Fitting a nanobody to a bacterial glutaredoxin domain

How does a binder grip a surface where greasy side chains sit among flexible polar ones? The site considered here, on a bacterial glutaredoxin domain-containing protein, spans helix and loops and mixes methionine, proline and isoleucine with glutamine and lysine. Covering the nonpolar groups is favorable, but any polar group stripped of water needs a new partner. All structures and binding outcomes below come from computation, and none from experiment.

The target sequence is: MTQPKQYIIYSTPTCGYCRLLKDWLTEQGVAFENVDVAMDPKRGQEMIQKTGQMGVPVSLITLADNREEIILGFDQRRIAALLGLPR

The starting nanobody is: QVQLQESGGGLVQPGGSLRLSCAASGSISGIVWIGWYRQVPGKERELVATILFDGSTGYADSARGRFTISRGNAKNTVYLQMNNLKPEDTAVYYCWSLEGYPDGEETWGQGTQVTVSS

Backbone model:
Amino acid sequence: MTQPKQYIIYSTPTCGYCRLLKDWLTEQGVAFENVDVAMDPKRGQEMIQKTGQMGVPVSLITLADNREEIILGFDQRRIAALLGLPR
Amino acid sequence: QVQLQESGGGLVQPGGSLRLSCAASGSISGIVWIGWYRQVPGKERELVATILFDGSTGYADSARGRFTISRGNAKNTVYLQMNNLKPEDTAVYYCWSLEGYPDGEETWGQGTQVTVSS
Repeated sequence: MTQPKQYIIYSTPTCGYCRLLKDWLTEQGVAFENVDVAMDPKRGQEMIQKTGQMGVPVSLITLADNREEIILGFDQRRIAALLGLPR
Repeated sequence: QVQLQESGGGLVQPGGSLRLSCAASGSISGIVWIGWYRQVPGKERELVATILFDGSTGYADSARGRFTISRGNAKNTVYLQMNNLKPEDTAVYYCWSLEGYPDGEETWGQGTQVTVSS
């Protein structure tokens, strides 16, 4: 498992998949920053600019080699592959 | 351009209730956030509650459980129901909206005074 340099989750409080993603990352020992886009509109605008859409969750991951990856939704298989986590 | 028209402020005793209203008009199709800030003199405006175009809501900790933001049937009117008001809720309340793009329009209403005093 490779810890990312940064893992940002854009979410809202009522988002079920956001909770599932956060629960899974916590279980795997992956640190992340949660951004509530309902209460942080500037960070919400940044999400929309990066993705072209308003849906949550969005993962913005800075890998150890400084690559940035943007993952829409709770794509557990892709996140696990990026971070070397078990499925 | 977006215009925001506020109403519903006033003087109320502690424990009382007020309902603020905000009517949005003009070029409103780009709005993603609409909600309420409040400002105590000498302090920065603070976000109290928002409702997003998809109906998602957010609340500051000071408002959670006492305030409810909602949208009217026409989607261009937003309400803030404020229950169990406390003296620390005394402030000017501003309706506010923001478009989704980073250079999108931010719009403020004129402000309505809410005073909670015995």

Numbering runs sequentially along each chain, without an antibody scheme. Target residues are always marked as such, and all others belong to the nanobody.

In the starting model, Trp33 of CDR1 hydrogen bonds to the backbone of target Val37 and lies against target Pro41, Gly44, Gln45 and Ile48. CDR2 meets target Ala38 and Met54, while CDR3 follows the helix from target Pro41 to Gln49. Each step applies script-chosen changes to the working design, the best so far, and is judged against it.

Step 1, p.Ser56Tyr + p.Gly58Arg + p.Leu98Val, is predicted to weaken binding greatly. Ser56 and Gly58 of CDR2 only graze the target beforehand, whereas Leu98 of CDR3 rests on target Pro41 and Gln45. The variant has no reliable pose, so crowding in CDR2 and lost packing in CDR3 are only possibilities.

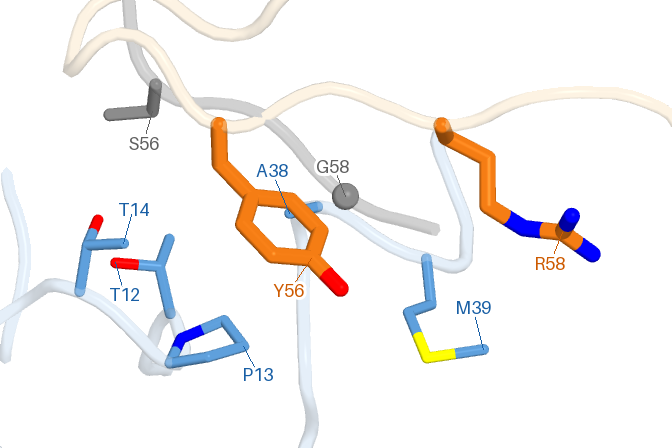
The changes p.Gly58Arg + p.Ser56Tyr near target Thr12, Thr14, Ala38 and Met39, with old side chains gray, new ones orange and target residues blue. In every panel, a dashed line is a polar contact in that particular model; a bond that most other predictions lack is treated as absent in the text.

Step 2, p.Gly58Trp + p.Tyr59Gly, brings a large predicted loss. Both original CDR2 residues brush target Met39, and Gly58 also approaches target Ala38. The variant cannot be placed with confidence. Tryptophan may not fit where glycine sits, and removing the tyrosine ring may loosen the nanobody itself.

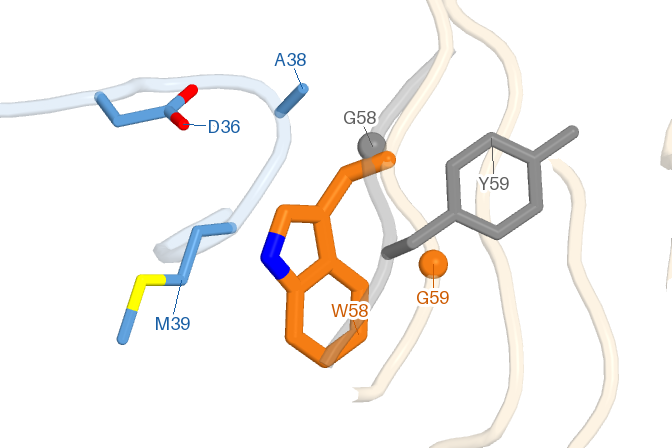
The changes p.Gly58Trp + p.Tyr59Gly beside target Asp36, Ala38 and Met39.

In step 3, p.Phe53Leu + p.Gly58Leu + p.Glu99Leu badly underperforms in silico. Before the changes, Phe53 of CDR2 covers target Met54 and the backbone of Glu99 in CDR3 hydrogen bonds to target Gln45. Afterward no dependable complex emerges, again with a side chain added at position 58.

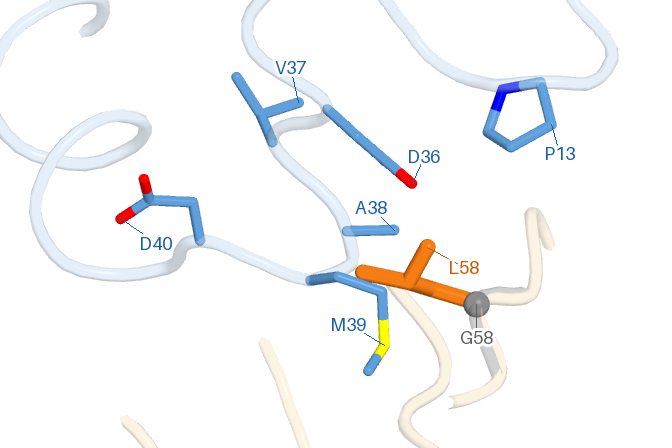
The change p.Gly58Leu, laid onto the working design's pose, near target Asp36, Ala38 and Met39.

Step 4, p.Leu52Glu + p.Thr57Met + p.Pro102Asn, is expected to reduce affinity sharply. In CDR2, Glu52 still meets target Ala38, probably a poor partner for a charge, and Met57 stays peripheral. In CDR3, Asn102 gives up proline's contact with target Gln49. The nanobody shifts, and the Tyr101 backbone loses its hydrogen bond to target Gln45.

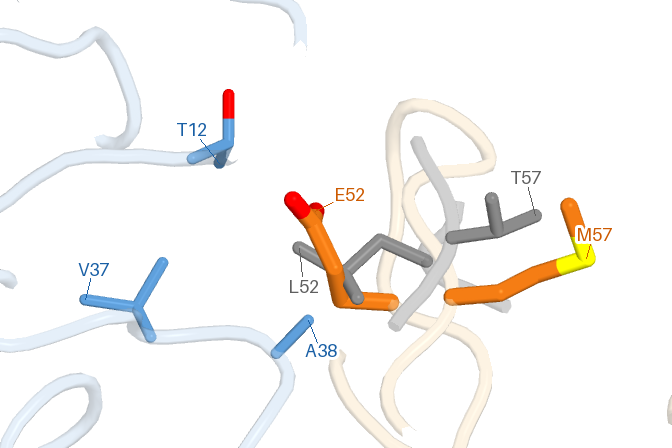
The changes p.Leu52Glu + p.Thr57Met with target Thr12, Val37 and Ala38.

Step 5, p.Val32Met + p.Gly100Ser, gives a predicted loss. Met32 in CDR1 lies against target Met54 as valine does. Ser100 in CDR3 keeps glycine's glancing contacts with target Gln45 and Ile48 and adds one with target Met54. These similar contacts do not explain the result.

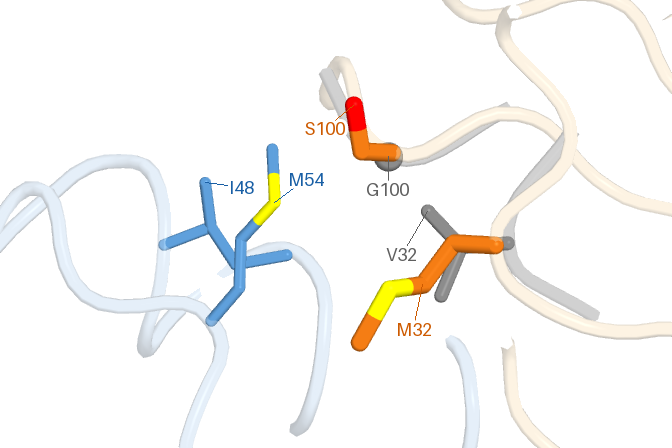
The changes p.Val32Met + p.Gly100Ser near target Ile48 and Met54.

With step 6, p.Phe53Leu + p.Pro102Arg, predicted binding is essentially unchanged. Leu53 takes over the contact with target Met54, and Arg102 the contact with target Gln49. An aromatic ring at position 53 therefore seems dispensable. The starting nanobody remains the working design.

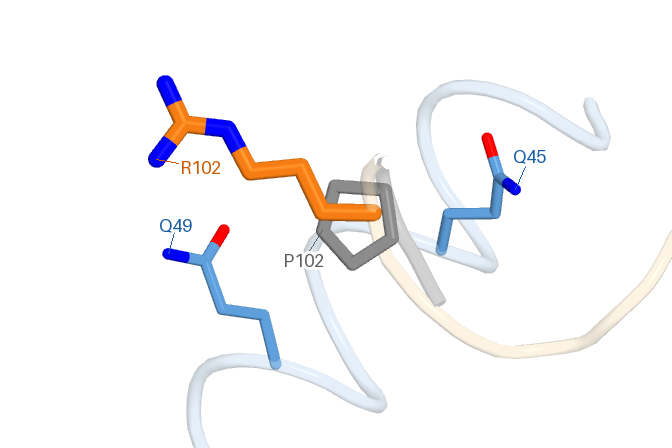
The change p.Pro102Arg beside target Gln45 and Gln49.

Step 7, p.Phe53Thr + p.Ser56Thr + p.Tyr59Met, is predicted to strengthen binding. Where Ser56 only skims target Thr12 and Thr14, Thr56 settles against target Thr12. Thr53 largely lets go of target Met54, and Met59 touches target Met39 as lightly as tyrosine does. The extra methyl group at position 56 is a plausible source of the gain, though no variant isolates it. All three CDR2 changes enter the working design.

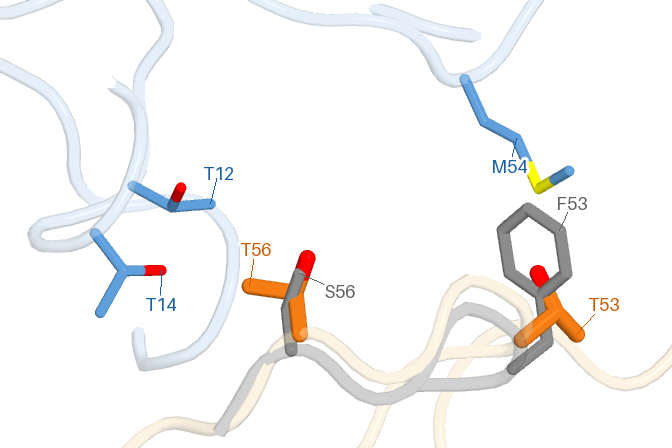
The changes p.Ser56Thr + p.Phe53Thr with target Thr12, Thr14 and Met54.

Step 8, p.Val32Leu + p.Trp33Thr + p.Gly100Gln, produces a steep predicted loss. Thr33 scarcely reaches target Pro41, giving up tryptophan's broad cover of the helix and its hydrogen bond to target Val37. Leu32 keeps target Ile48 but trades target Met54 for Gln45, and Gln100 stays marginal. A salt bridge appears between Glu106 and target Lys42, apparently too little to compensate.

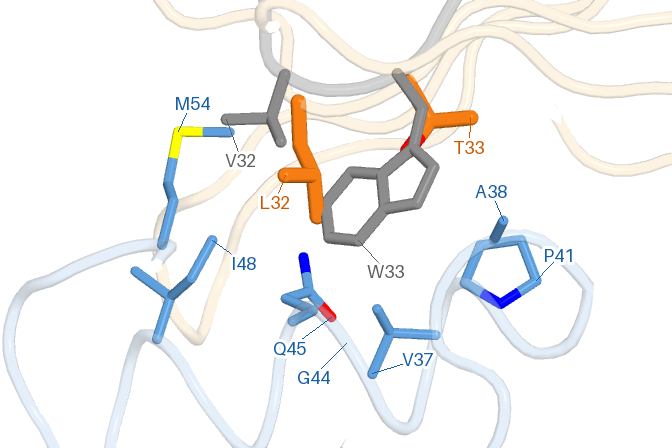
The changes p.Trp33Thr + p.Val32Leu among target Val37, Pro41, Gln45, Ile48 and Met54.

Step 9, p.Trp33Pro + p.Gly104Asp, is expected to reduce affinity severely. No trustworthy pose remains. Proline can supply neither the flat face nor the NH donor of the Trp33 indole, which is a likely cause. Gly104 of CDR3 only grazes target Gln45, and the effect of replacing it cannot be separated here.

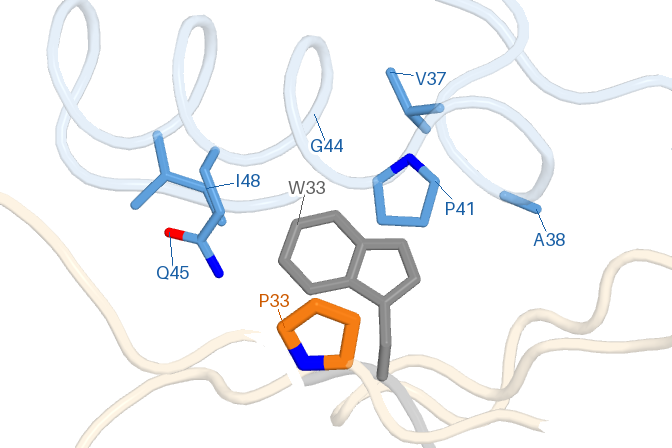
The change p.Trp33Pro near target Val37, Pro41, Gly44, Gln45 and Ile48.

In step 10, p.Leu52Phe + p.Leu98Arg + p.Pro102Val underperforms in silico by a wide margin. Phe52 extends beyond target Ala38 to target Thr12 and Val37, the Val102 backbone hydrogen bonds to target Gln49, and Thr56 bonds to target Thr14. However, Arg98 and framework Leu47 both lose target Pro41, Val32 leaves target Ile48, and Glu99 loses its bond to target Gln45. The new contacts seem a poor exchange for a close fit along the helix.

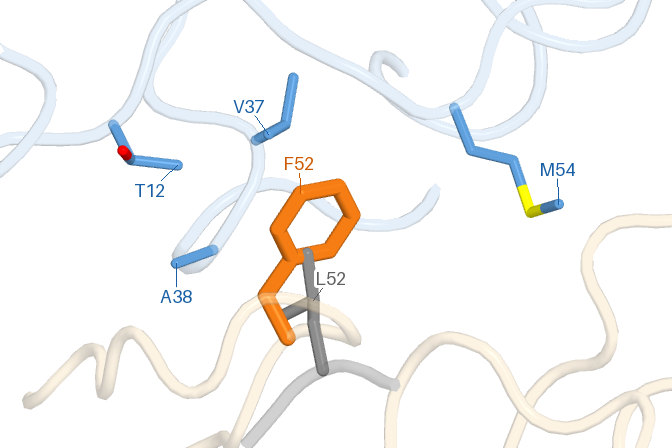
The change p.Leu52Phe with target Thr12, Val37, Ala38 and Met54.

Step 11, p.Leu52Glu + p.Gly100Leu, is predicted to weaken binding markedly. The variant finds no convincing placement. Glutamate would put a charge where leucine covers target Ala38, and Leu100 would add bulk near target Gln45 and Ile48. Either could be responsible.

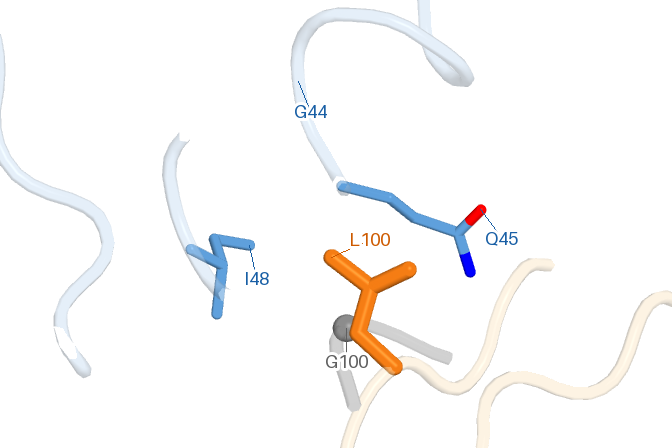
The change p.Gly100Leu, laid onto the working design's pose, beside target Gly44, Gln45 and Ile48.

Step 12, p.Pro102Thr + p.Gly104Asp, yields a predicted gain. Pro102 simply rests on target Gln49, whereas Thr102 makes backbone hydrogen bonds to target Gln45 and Gln49. Replacing proline frees a backbone NH and relaxes the loop, which may suit these glutamine amides. Asp104 forms a salt bridge with target Lys42, which glycine cannot do, and Tyr101 now leans on target Ile48. Either change may contribute, and both join the working design.

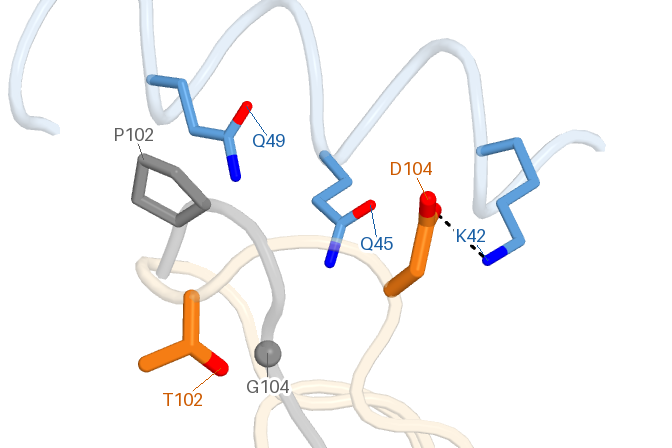
The changes p.Pro102Thr + p.Gly104Asp with target Lys42, Gln45 and Gln49.

For step 13, p.Val32Met + p.Met59Phe + p.Leu98Ser, the predicted loss is large. Met32 retains target Ile48 and Met54, and Phe59 still only brushes target Met39. Ser98, however, loses leucine's hold on target Pro41 and Gln45, and the neighboring Glu99 bond to target Gln45 disappears. A small polar side chain probably leaves this patch uncovered.

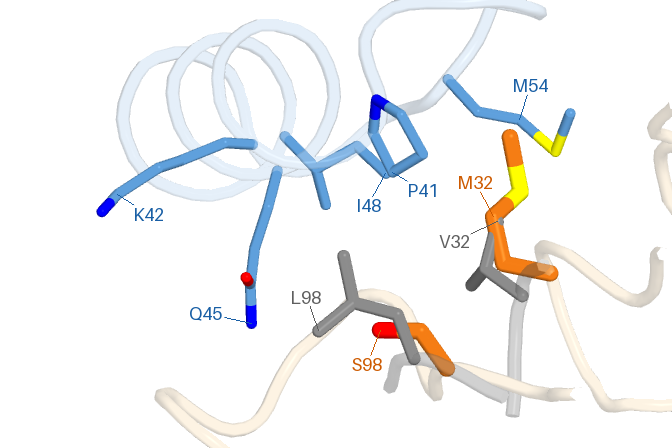
The changes p.Val32Met + p.Leu98Ser near target Pro41, Gln45, Ile48 and Met54.

Step 14, p.Gly58Val + p.Leu98Tyr, is expected to reduce affinity greatly. The model gives no reliable arrangement to inspect. Valine may crowd target Ala38 and Met39, while tyrosine may be too long for leucine's place against target Pro41 and Gln45.

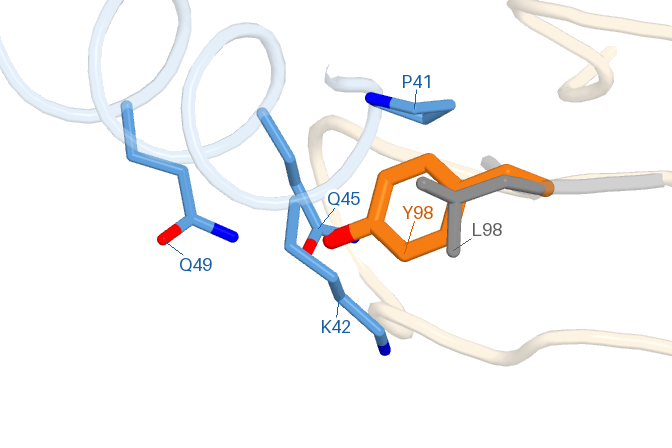
The change p.Leu98Tyr, laid onto the working design's pose, near target Pro41, Lys42 and Gln45.

Step 15, p.Tyr101Thr + p.Thr102Pro, underperforms in silico. Thr101 makes a backbone hydrogen bond to target Gln45 but no longer covers target Ile48. The restored Pro102 rests on target Gln49 without threonine's backbone bonds. The loss may reflect the missing ring, the missing bonds or both.

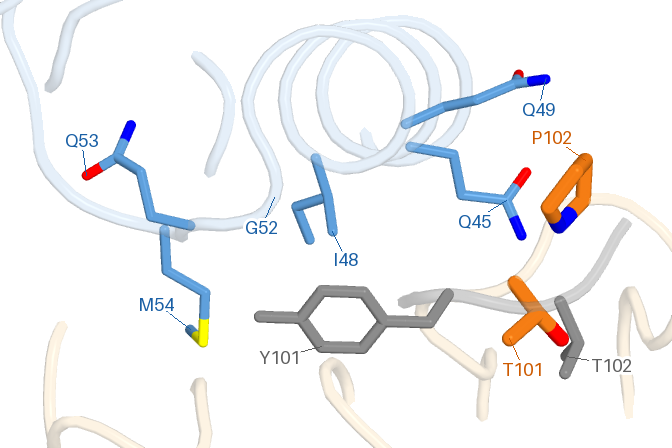
The changes p.Tyr101Thr + p.Thr102Pro beside target Gln45, Ile48 and Gln49.

Step 16, p.Val32Thr + p.Tyr101Asn, is predicted to weaken binding. Both original residues lie against target Ile48. Afterward Thr32 holds only target Met54, and Asn101 merely skims target Ile48 and Gln49. Isoleucine's side chain offers no hydrogen bonds, so polar replacements probably have little to gain there.

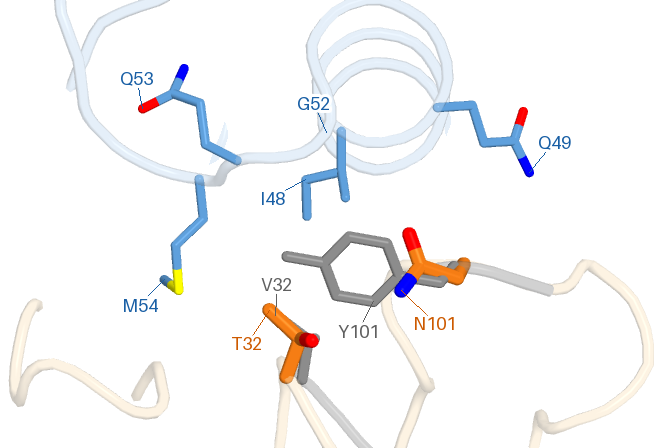
The changes p.Tyr101Asn + p.Val32Thr with target Ile48, Gln49 and Met54.

Step 17, p.Leu52Pro + p.Asp103Arg, leads to a heavy predicted loss. In the working design Leu52 spans target Ala38 and Met54, but proline reaches only the alanine and may also distort CDR2. Arg103 in CDR3 stays at the fringe, like the aspartate it replaces. New backbone hydrogen bonds from Gly100 and Tyr101 to target Gln49 do not rescue the variant.

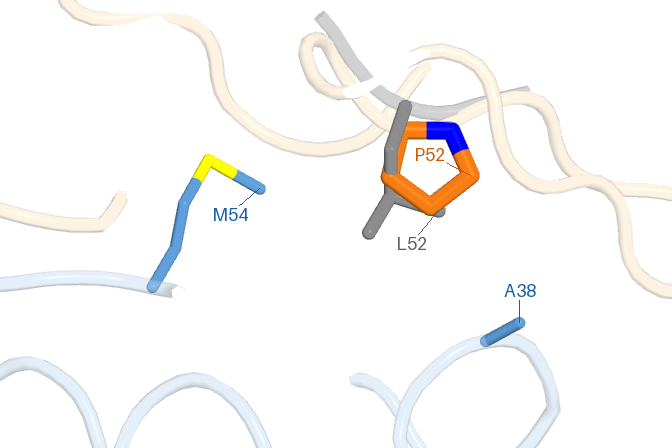
The change p.Leu52Pro near target Ala38 and Met54.

In step 18, p.Asp54Asn + p.Gly58Arg strongly underperforms in silico. The nanobody's Asp54, in CDR2, starts against target Met54, and Gly58 lies just by target Ala38 and Met39. The variant has no credible pose. Since asparagine preserves aspartate's shape, the bulky arginine is the likelier cause, though the lost charge could matter.

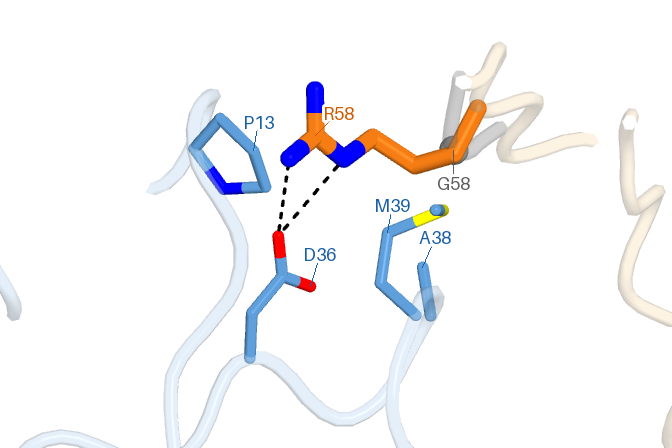
The change p.Gly58Arg beside target Pro13, Asp36, Ala38 and Met39.

Step 19, p.Leu98Trp + p.Thr102Gln + p.Glu105Ser, is expected to reduce affinity. Trp98 keeps target Pro41 and Gln45 and adds target Lys42. Yet Gln102 lacks threonine's backbone bonds, Glu99 loses its bond to target Gln45, and Ser105 drops a faint contact with that same residue. The larger ring may nudge CDR3 away from the glutamines, although the other changes could do so too.

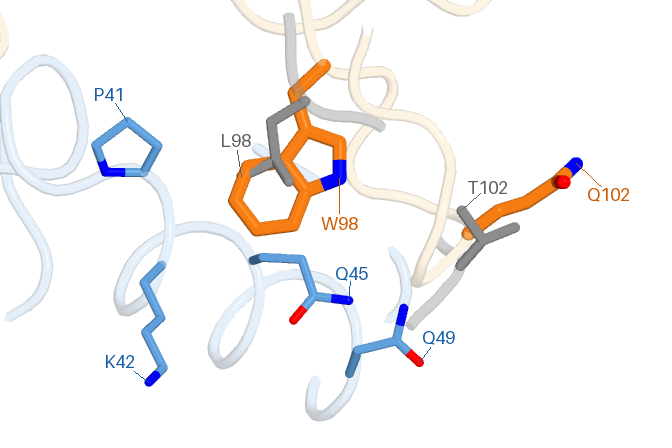
The changes p.Leu98Trp + p.Thr102Gln with target Pro41, Lys42, Gln45 and Gln49.

The best design overall is the one from step 12, carrying p.Phe53Thr + p.Ser56Thr + p.Tyr59Met + p.Pro102Thr + p.Gly104Asp. It far outperforms the starting nanobody in silico, and its interface is modelled with confidence.

Its sequence is: QVQLQESGGGLVQPGGSLRLSCAASGSISGIVWIGWYRQVPGKERELVATILTDGTTGMADSARGRFTISRGNAKNTVYLQMNNLKPEDTAVYYCWSLEGYTDDEETWGQGTQVTVSS

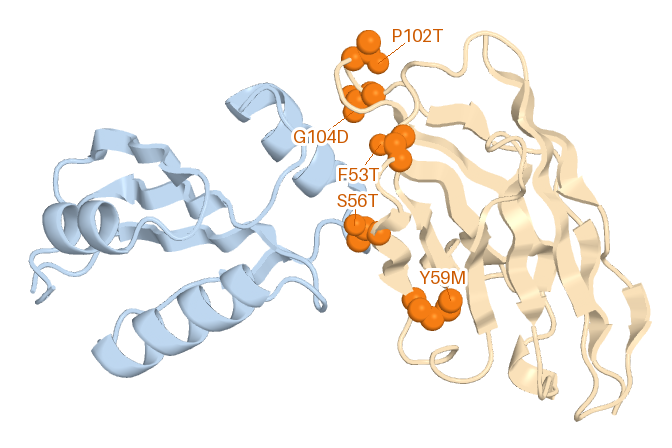
The whole final complex, with the target pale blue, the nanobody pale orange and side chains that differ from the start as orange spheres.

The predictions favor a nonpolar core fitted to the target helix. Trp33 supplies both a broad ring and a hydrogen bond to the target Val37 backbone, while Leu47, Trp96 and Leu98 gather around target Pro41. Val32 and Tyr101 give target Ile48 a compact aliphatic partner and an aromatic one. Over the loops, Leu52 spans target Ala38 and Met54, Thr50 bonds to the target Ala38 backbone, and the small, branched Thr56 meets target Thr12.

Around that core, the models favor matched polar groups in CDR3: backbone at positions 99 and 102 free to bond with the target glutamines, and acidic side chains at 104 and 106 paired with target Lys42. Position 53 appears tolerant of smaller residues.

Because changes come in groups, the cautions are inferences. The predictions argue against replacing Trp33, swapping either Leu52 or Leu98, or putting small polar residues against target Ile48. They also favor keeping glycine at 100 and especially at 58, where every variant with a side chain lacks a reliable pose. Above all, they discourage adding contacts at the edge of this site at the expense of its core.